Q: The target is a bacterial GCN5-related N-acetyltransferase: MSSSPPDIREIDPSERERVIPILLLAEPSERSLRWSLDHLSDAVYAMSRDGRPVGAATVRWAGDPCEIVELGVAESEQGQGLGKRFVAWLLDEARRRGKRAMEVGTPNASLDNIAFYQRIGSHRYARSASSANSS

The starting design is a 68-residue minibinder: MVSRRLVRRLAARIARERGLAELLPPVPGSTRVDYERGEVTFTPPHDDADLPPEARALVREAHEAFAA

Backbone model:
Amino acid sequence: MSSSPPDIREIDPSERERVIPILLLAEPSERSLRWSLDHLSDAVYAMSRDGRPVGAATVRWAGDPCEIVELGVAESEQGQGLGKRFVAWLLDEARRRGKRAMEVGTPNASLDNIAFYQRIGSHRYARSASSANSS
Amino acid sequence: MVSRRLVRRLAARIARERGLAELLPPVPGSTRVDYERGEVTFTPPHDDADLPPEARALVREAHEAFAA
Repeated sequence: MSSSPPDIREIDPSERERVIPILLLAEPSERSLRWSLDHLSDAVYAMSRDGRPVGAATVRWAGDPCEIVELGVAESEQGQGLGKRFVAWLLDEARRRGKRAMEVGTPNASLDNIAFYQRIGSHRYARSASSANSS
Repeated sequence: MVSRRLVRRLAARIARERGLAELLPPVPGSTRVDYERGEVTFTPPHDDADLPPEARALVREAHEAFAA
């Protein structure tokens, strides 16, 4: 029996150390990862199950397109669709922020993921393309 | 060793800030989701050596800024 659904939230810079091991799965160079956290992203998200991080992503909201810079899922949690769920959540958040586009720049993107992204983007946003007043 | 992918991301940001967005393709292997048009665009993998000289110069500038 799987555990409860994981939740996604933005974490403070003081909490970033908790997710570094997961982000290193996406960017194995710790120097490069930490540089990107300081210079290429403006938000860090954790996907957690029962308070334990199972996924992490770094994002740049300041721009259009906005960007998913890094995205990782803990090795023990891979194969359960958590990466797609995380991306879908972030795509929805970009729309709520009024972004015209988002770039997913992780090396894990694939053509199968492209079809997934297009389905999510088209279907979820049909009626609420206007501003996200309370995001 | 600096991450080539992150150098290309910085180069793309610099290009956009300078009004040169068409000079440099997005990060190799990346996906763009365009909500206004309902389009998804994949940028194929490519080597920096395949870029025009002007784009390679911008990538080199980003590499130096990253490495500093």

Where do they meet?

A: The binder's first helix lies against target Trp35 and Leu40 and extends arginines toward target Glu27, Glu67, Glu70 and Glu103. Its first strand and the following loop pair with the target backbone from Arg100 to Val104. Its second strand meets the target helix carrying Ile114 and Tyr117, and its second helix reaches target Ser32 and Trp35. All structures and outcomes here are computed predictions about the interface, not measurements. Each trial makes one swap in the best design so far, called the baseline.

Q: Binder Val40, on the second strand, rests against target Tyr117 and Gln118. Should valine 40 to isoleucine be avoided?

A: Not necessarily; it's predicted to be neutral. Isoleucine touches the same pair, while binder Val33 loses target Tyr117 and binder Phe42 loses target Ile114. The extra carbon seems to bring no net benefit, so valine stays.

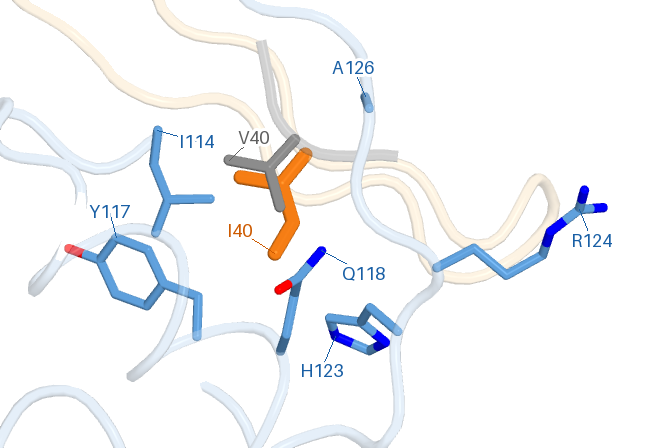
Valine 40 to isoleucine near target Tyr117 and Gln118, with the old side chain gray, the new one orange and target residues blue. In every panel, a dashed line is a polar contact in that particular model; the description keeps to bonds found in a majority of the models.

Q: Binder Arg32, on the first strand, touches target Ala101 and Glu103. Suppose arginine 32 to leucine were present. Would this be a poorer binder?

A: No, it is modelled as about as good, and the baseline stands. Leucine keeps both contacts and adds target Pro65. Binder Ser30 and Glu36 gain hydrogen bonds, but binder Arg16 loses its salt bridges to target Glu67 and Glu103, so the changes may cancel.

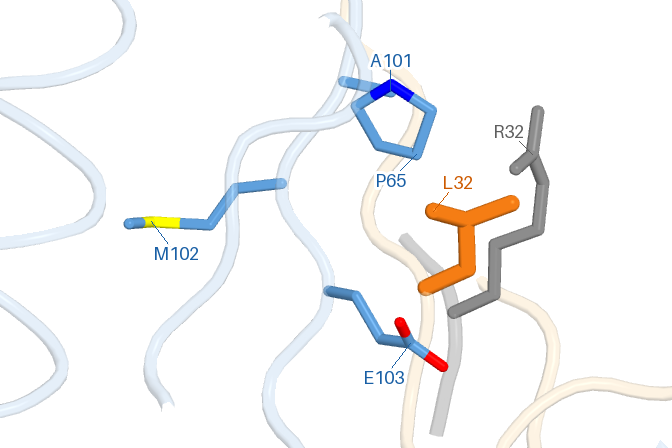
Arginine 32 to leucine, with target Pro65, Ala101 and Glu103.

Q: Binder Phe42, on the second strand, lies against target Leu111 and Ile114. What is the impact of phenylalanine 42 to tyrosine?

A: Predicted binding strength is essentially unaffected, so phenylalanine remains. Tyrosine makes no stable contact with the target, which suggests that the original ring's packing contributes little.

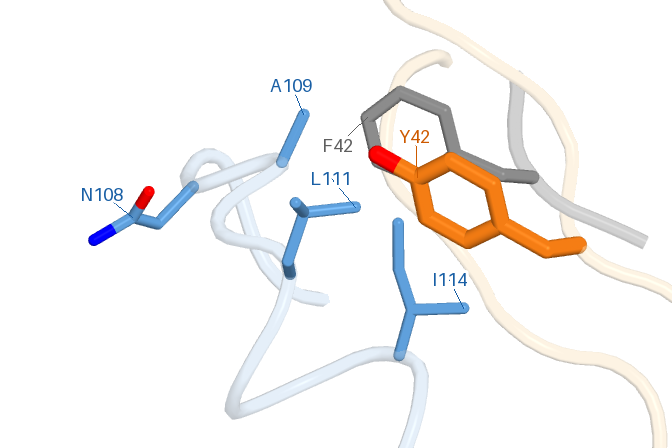
Phenylalanine 42 to tyrosine, with target Leu111 and Ile114.

Q: Binder Leu10, in the first helix, contacts target Trp35 and Leu40. Say we swapped leucine 10 to tyrosine. Gain, loss, or no real change?

A: No real change is predicted, and leucine stays. Tyrosine covers the same two residues, so this hydrophobic patch appears to accept either an aliphatic or an aromatic partner.

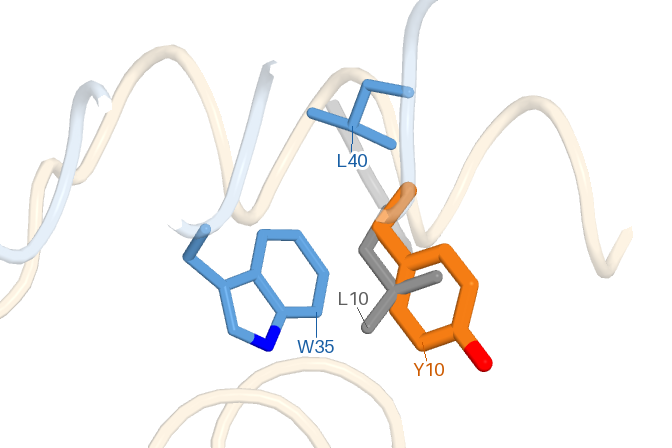
Leucine 10 to tyrosine, with target Trp35 and Leu40.

Q: Binder Phe66, in the second helix, meets target Ser32 and Trp35. Might the phenylalanine 66 to isoleucine variant bind more poorly?

A: No; binding is expected to be similar, and the swap isn't kept. Isoleucine holds target Trp35 but gives up Ser32, while the binder's two ends gain backbone hydrogen bonds to target Ser29 and Arg31. An aromatic ring seems unnecessary here.

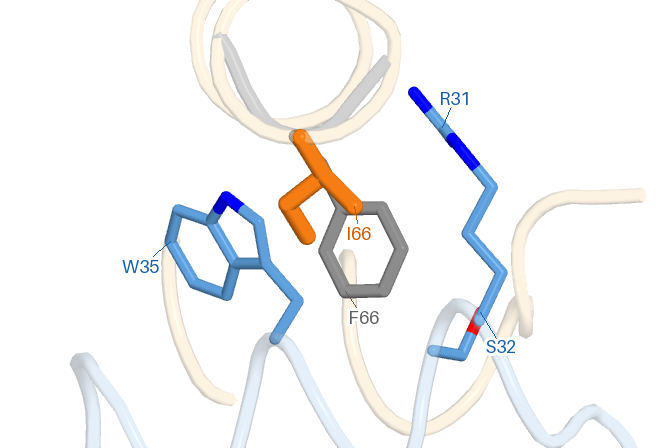
Phenylalanine 66 to isoleucine, with target Arg31, Ser32 and Trp35.

Q: Back at binder Arg32, beside target Ala101 and Glu103, should arginine 32 to histidine be avoided?

A: Not necessarily; the prediction is neutral, leaving the baseline as it is. Like leucine, histidine retains both neighbours and adds target Pro65. Histidine is usually uncharged, so this again suggests that the position needs no positive charge.

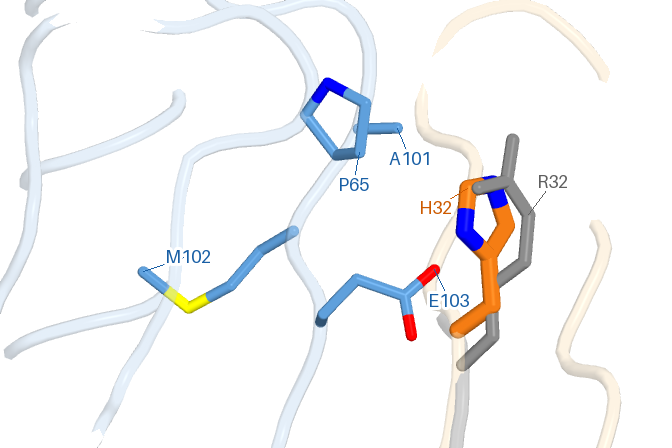
Arginine 32 to histidine, with target Pro65, Ala101 and Glu103.

Q: Binder Arg9, in the first helix, forms a salt bridge with target Glu67 and touches Val69. Suppose arginine 9 to glutamine were present. Would binding suffer?

A: No, it is computed to be about as good, and the baseline holds. Glutamine only grazes target Glu67, Ile68 and Val69. The lost salt bridge may be worth little, since pairing charges also means paying to strip water from them.

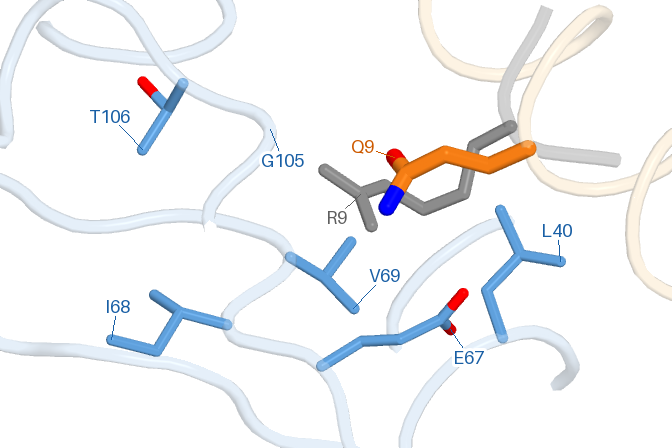
Arginine 9 to glutamine, with target Glu67, Ile68 and Val69.

Q: Binder Tyr35, in a loop, sits among target Leu91, Ala94, Arg95, Arg100 and Ala101, hydrogen bonding to the backbones of Leu91 and Arg100. Identify the impact of tyrosine 35 to isoleucine.

A: Modelled binding strength is about the same, so tyrosine stays. Isoleucine loses target Leu91 but adds Lys99, keeping the other packing and the backbone pairing with Arg100. Those retained contacts may matter more than the hydroxyl.

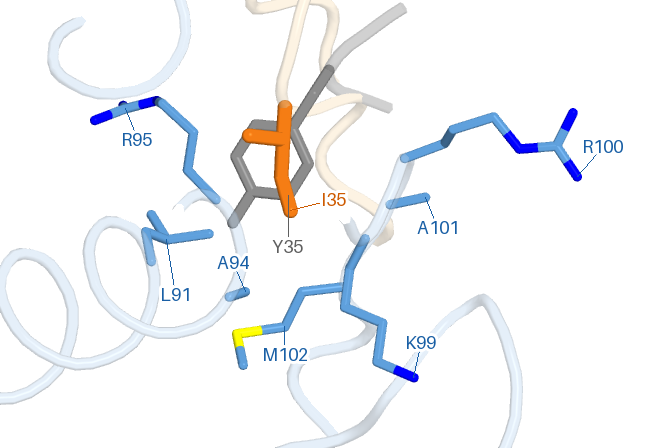
Tyrosine 35 to isoleucine, with target Leu91, Ala94, Arg95, Lys99 and Arg100.

Q: Binder Phe42 still touches target Leu111 and Ile114. Say we changed phenylalanine 42 to tryptophan. Gain, loss, or neither?

A: Neither, by prediction, and the swap is set aside. The larger ring keeps target Ile114 and trades Leu111 for Ala109, apparently shifting the contact without improving it.

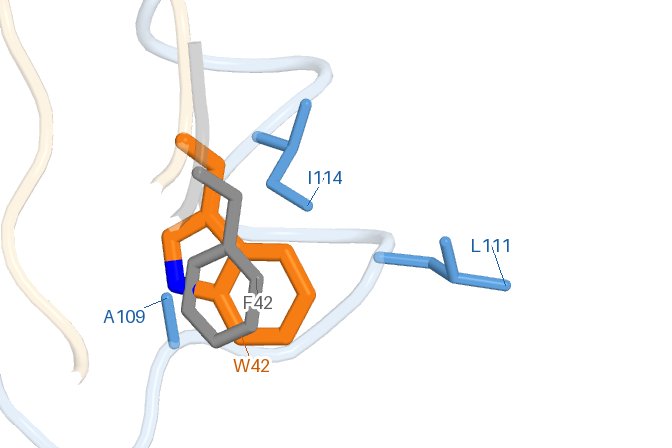
Phenylalanine 42 to tryptophan, with target Ala109, Leu111 and Ile114.

Q: With binder Phe66 against target Ser32 and Trp35, might phenylalanine 66 to tyrosine weaken binding?

A: No; similar binding is predicted, and the baseline is unchanged. Tyrosine stays on target Trp35 and hydrogen bonds to Ser32, while binder Ser3 loses its own bond to that serine. One polar contact may simply replace another.

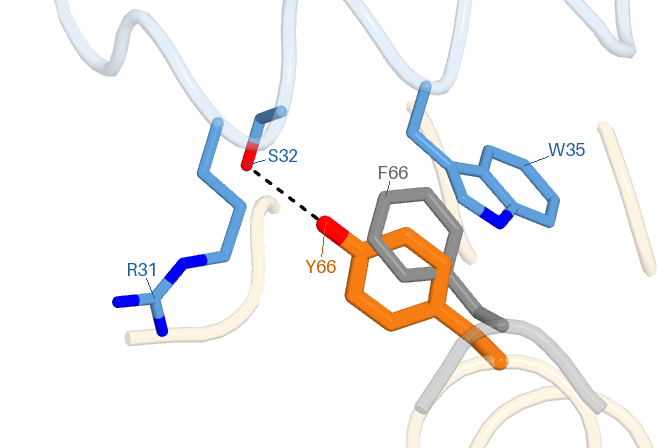
Phenylalanine 66 to tyrosine, with target Ser32 and Trp35.

Q: Binder Gly29, on the first strand, only brushes target Thr106 and Ala109. Should glycine 29 to tyrosine be avoided?

A: Yes, predicted binding drops, so glycine stays. Tyrosine pairs its backbone with target Thr106 and lies against Thr106 and Pro107. However, binder Ser3 loses its hydrogen bonds to target Glu27 and Ser32, and binder Arg5 loses its salt bridge to that glutamate. The added bulk probably disturbs the start of the first helix, costing more than it gains locally.

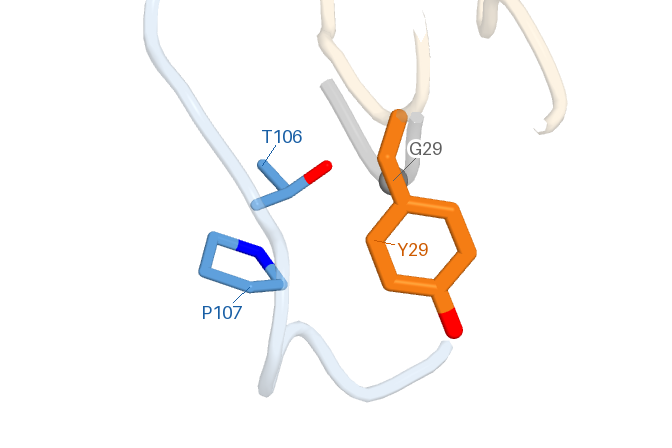
Glycine 29 to tyrosine, with target Thr106 and Pro107.

Q: Binder Arg5, in the first helix, forms salt bridges with target Glu27 and Glu70, bonds to the Val69 backbone and touches Pro107. Suppose arginine 5 to glutamate were present. Would the binder be poorer?

A: Yes, it is predicted to be poorer, and arginine is retained. Glutamate loses all those contacts and scarcely reaches target Gly105 and Thr106. The likely cause is a negative charge facing an acidic patch, on a side chain that cannot donate arginine's hydrogen bonds.

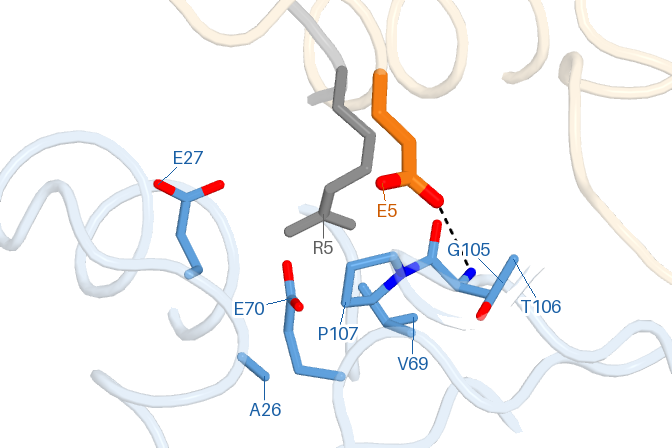
Arginine 5 to glutamate, with target Glu27, Val69, Glu70 and Pro107.

Q: Given that binder Arg32 contacts target Ala101 and Glu103, what does arginine 32 to tyrosine do to binding strength?

A: Computed binding strength decreases, and the swap is dropped. Tyrosine touches target Pro65 and Ala101 but loses Glu103, which binder Ser30 picks up. Leucine and histidine both keep that contact, so the long, rigid ring may fit less well along the target strand.

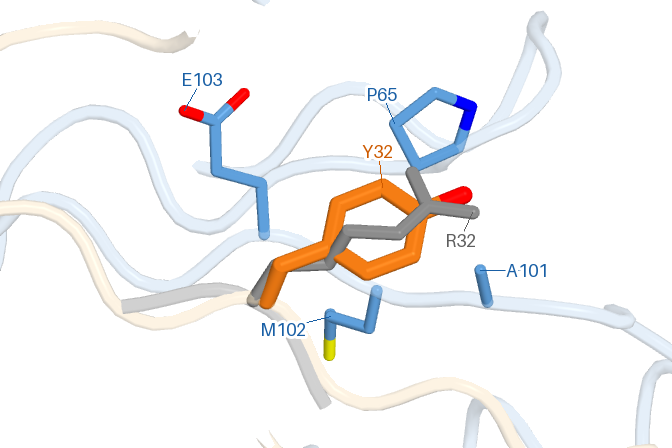
Arginine 32 to tyrosine, with target Pro65, Ala101 and Glu103.

Q: Binder Thr31, on the first strand, pairs backbones with target Val104 and touches Tyr117. Say we introduced threonine 31 to phenylalanine. Gain, loss, or no real change?

A: No real change is expected, so threonine remains. Phenylalanine keeps both interactions and reaches target Ile114, while binder Val33 loses target Tyr117. The main contribution here may be the backbone bond, which either residue supplies.

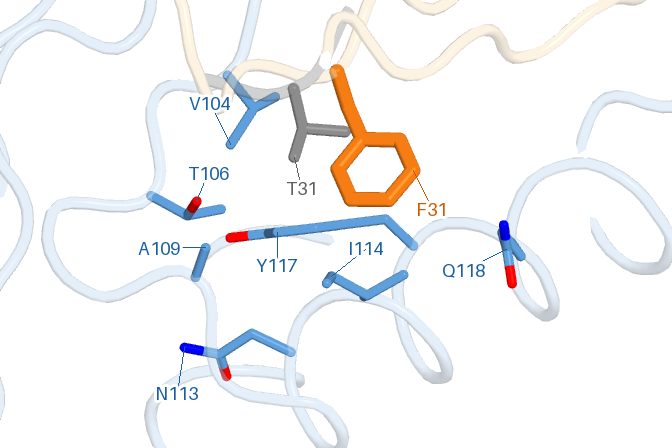
Threonine 31 to phenylalanine, with target Val104, Ile114 and Tyr117.

Q: Binder Arg9 still pairs with target Glu67 and rests on Val69. Might the arginine 9 to isoleucine variant bind more poorly?

A: No; it is predicted to bind better and becomes the baseline. Isoleucine makes only light contact with target Leu40, Glu67 and Val69. Binder Met1 gains a backbone hydrogen bond to target Ser29, and binder Tyr35 gains contact with target Met102. Since glutamine is neutral in effect, removing the charge seems insufficient. A compact hydrophobic residue may suit the nearby leucine and valine, though such faint contacts don't fully explain the gain.

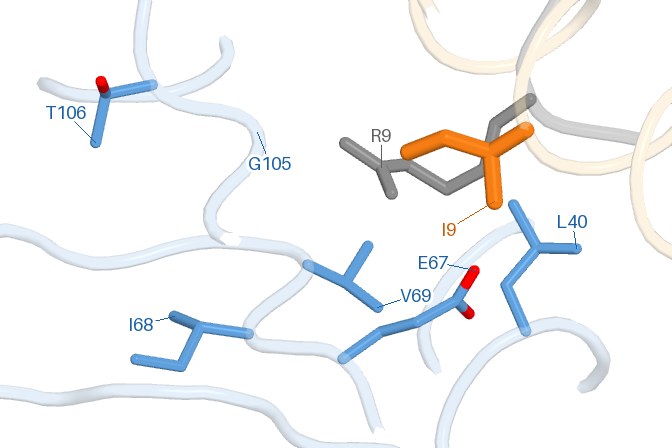
Arginine 9 to isoleucine, with target Leu40, Glu67 and Val69.

Q: In this baseline, binder Phe66 rests on target Trp35 alone. Should phenylalanine 66 to methionine be avoided?

A: No, it boosts predicted binding and joins Ile9 in the baseline. Methionine keeps target Trp35, and binder Ala67 gains a backbone hydrogen bond to target Arg31 as binder Met1 loses one to target Ser32. A flexible chain may settle against the tryptophan better than a ring or a branched residue, although the isoleucine and tyrosine trials here use a different baseline.

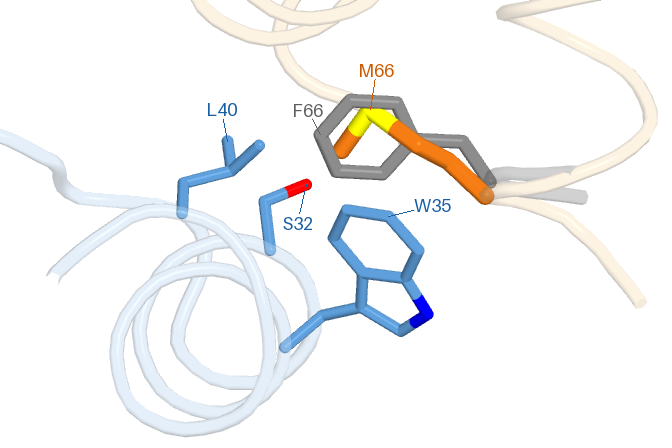
Phenylalanine 66 to methionine, with target Ser32, Trp35 and Leu40.

Q: Binder Leu6, in the first helix, nestles among target Glu27, Ser32, Ser36 and Leu40. Identify the impact of leucine 6 to methionine.

A: Predicted binding strength decreases, so leucine stays. Methionine keeps target Ser36 and Leu40 and reaches Glu70, but leaves Glu27 and Ser32. Leucine's branched shape probably fills this spot better, and gains elsewhere, including a salt bridge from binder Glu36 to target Arg100, apparently don't compensate.

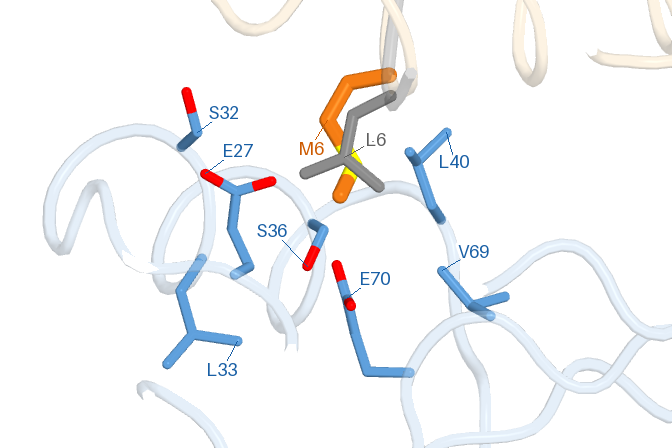
Leucine 6 to methionine, with target Glu27, Ser32, Ser36, Leu40 and Glu70.

Q: Which design comes out best overall?

A: The one combining arginine 9 to isoleucine with phenylalanine 66 to methionine. It is predicted to be far better than the start, and its interface is modelled with confidence. Its sequence is: MVSRRLVRILAARIARERGLAELLPPVPGSTRVDYERGEVTFTPPHDDADLPPEARALVREAHEAMAA

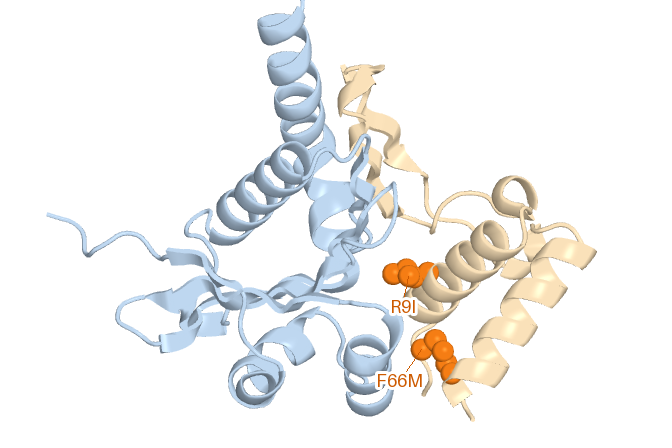
The final complex, with the target pale blue, the binder pale orange and the side chains that differ from the start as orange spheres.

Q: What does this target want from a binder?

A: The predictions favor a first helix that combines well-placed positive charge with hydrophobic packing. Binder position 5 wants arginine, facing target Glu27 and Glu70, and position 6 prefers leucine to methionine. Position 9 does best with isoleucine, while position 10 accepts leucine or tyrosine against target Trp35 and Leu40. In the second helix, methionine at 66 is the favored partner for that tryptophan. Binder Arg13 and Arg16 also form salt bridges, but no swap tests them.

Binder positions 31, 33 and 35 pair with the backbones of target Val104, Met102 and Arg100, while 40 and 42 cover the target helix running through Leu111 to Gln118. The side chains tried at 31, 35, 40 and 42 are tolerated without predicted benefit.

The predictions argue against a negative charge at binder position 5, methionine at 6, and tyrosine's bulk at 29 or 32. Three of those four swaps cost a contact with target Glu27, so the contacts around that residue look worth preserving.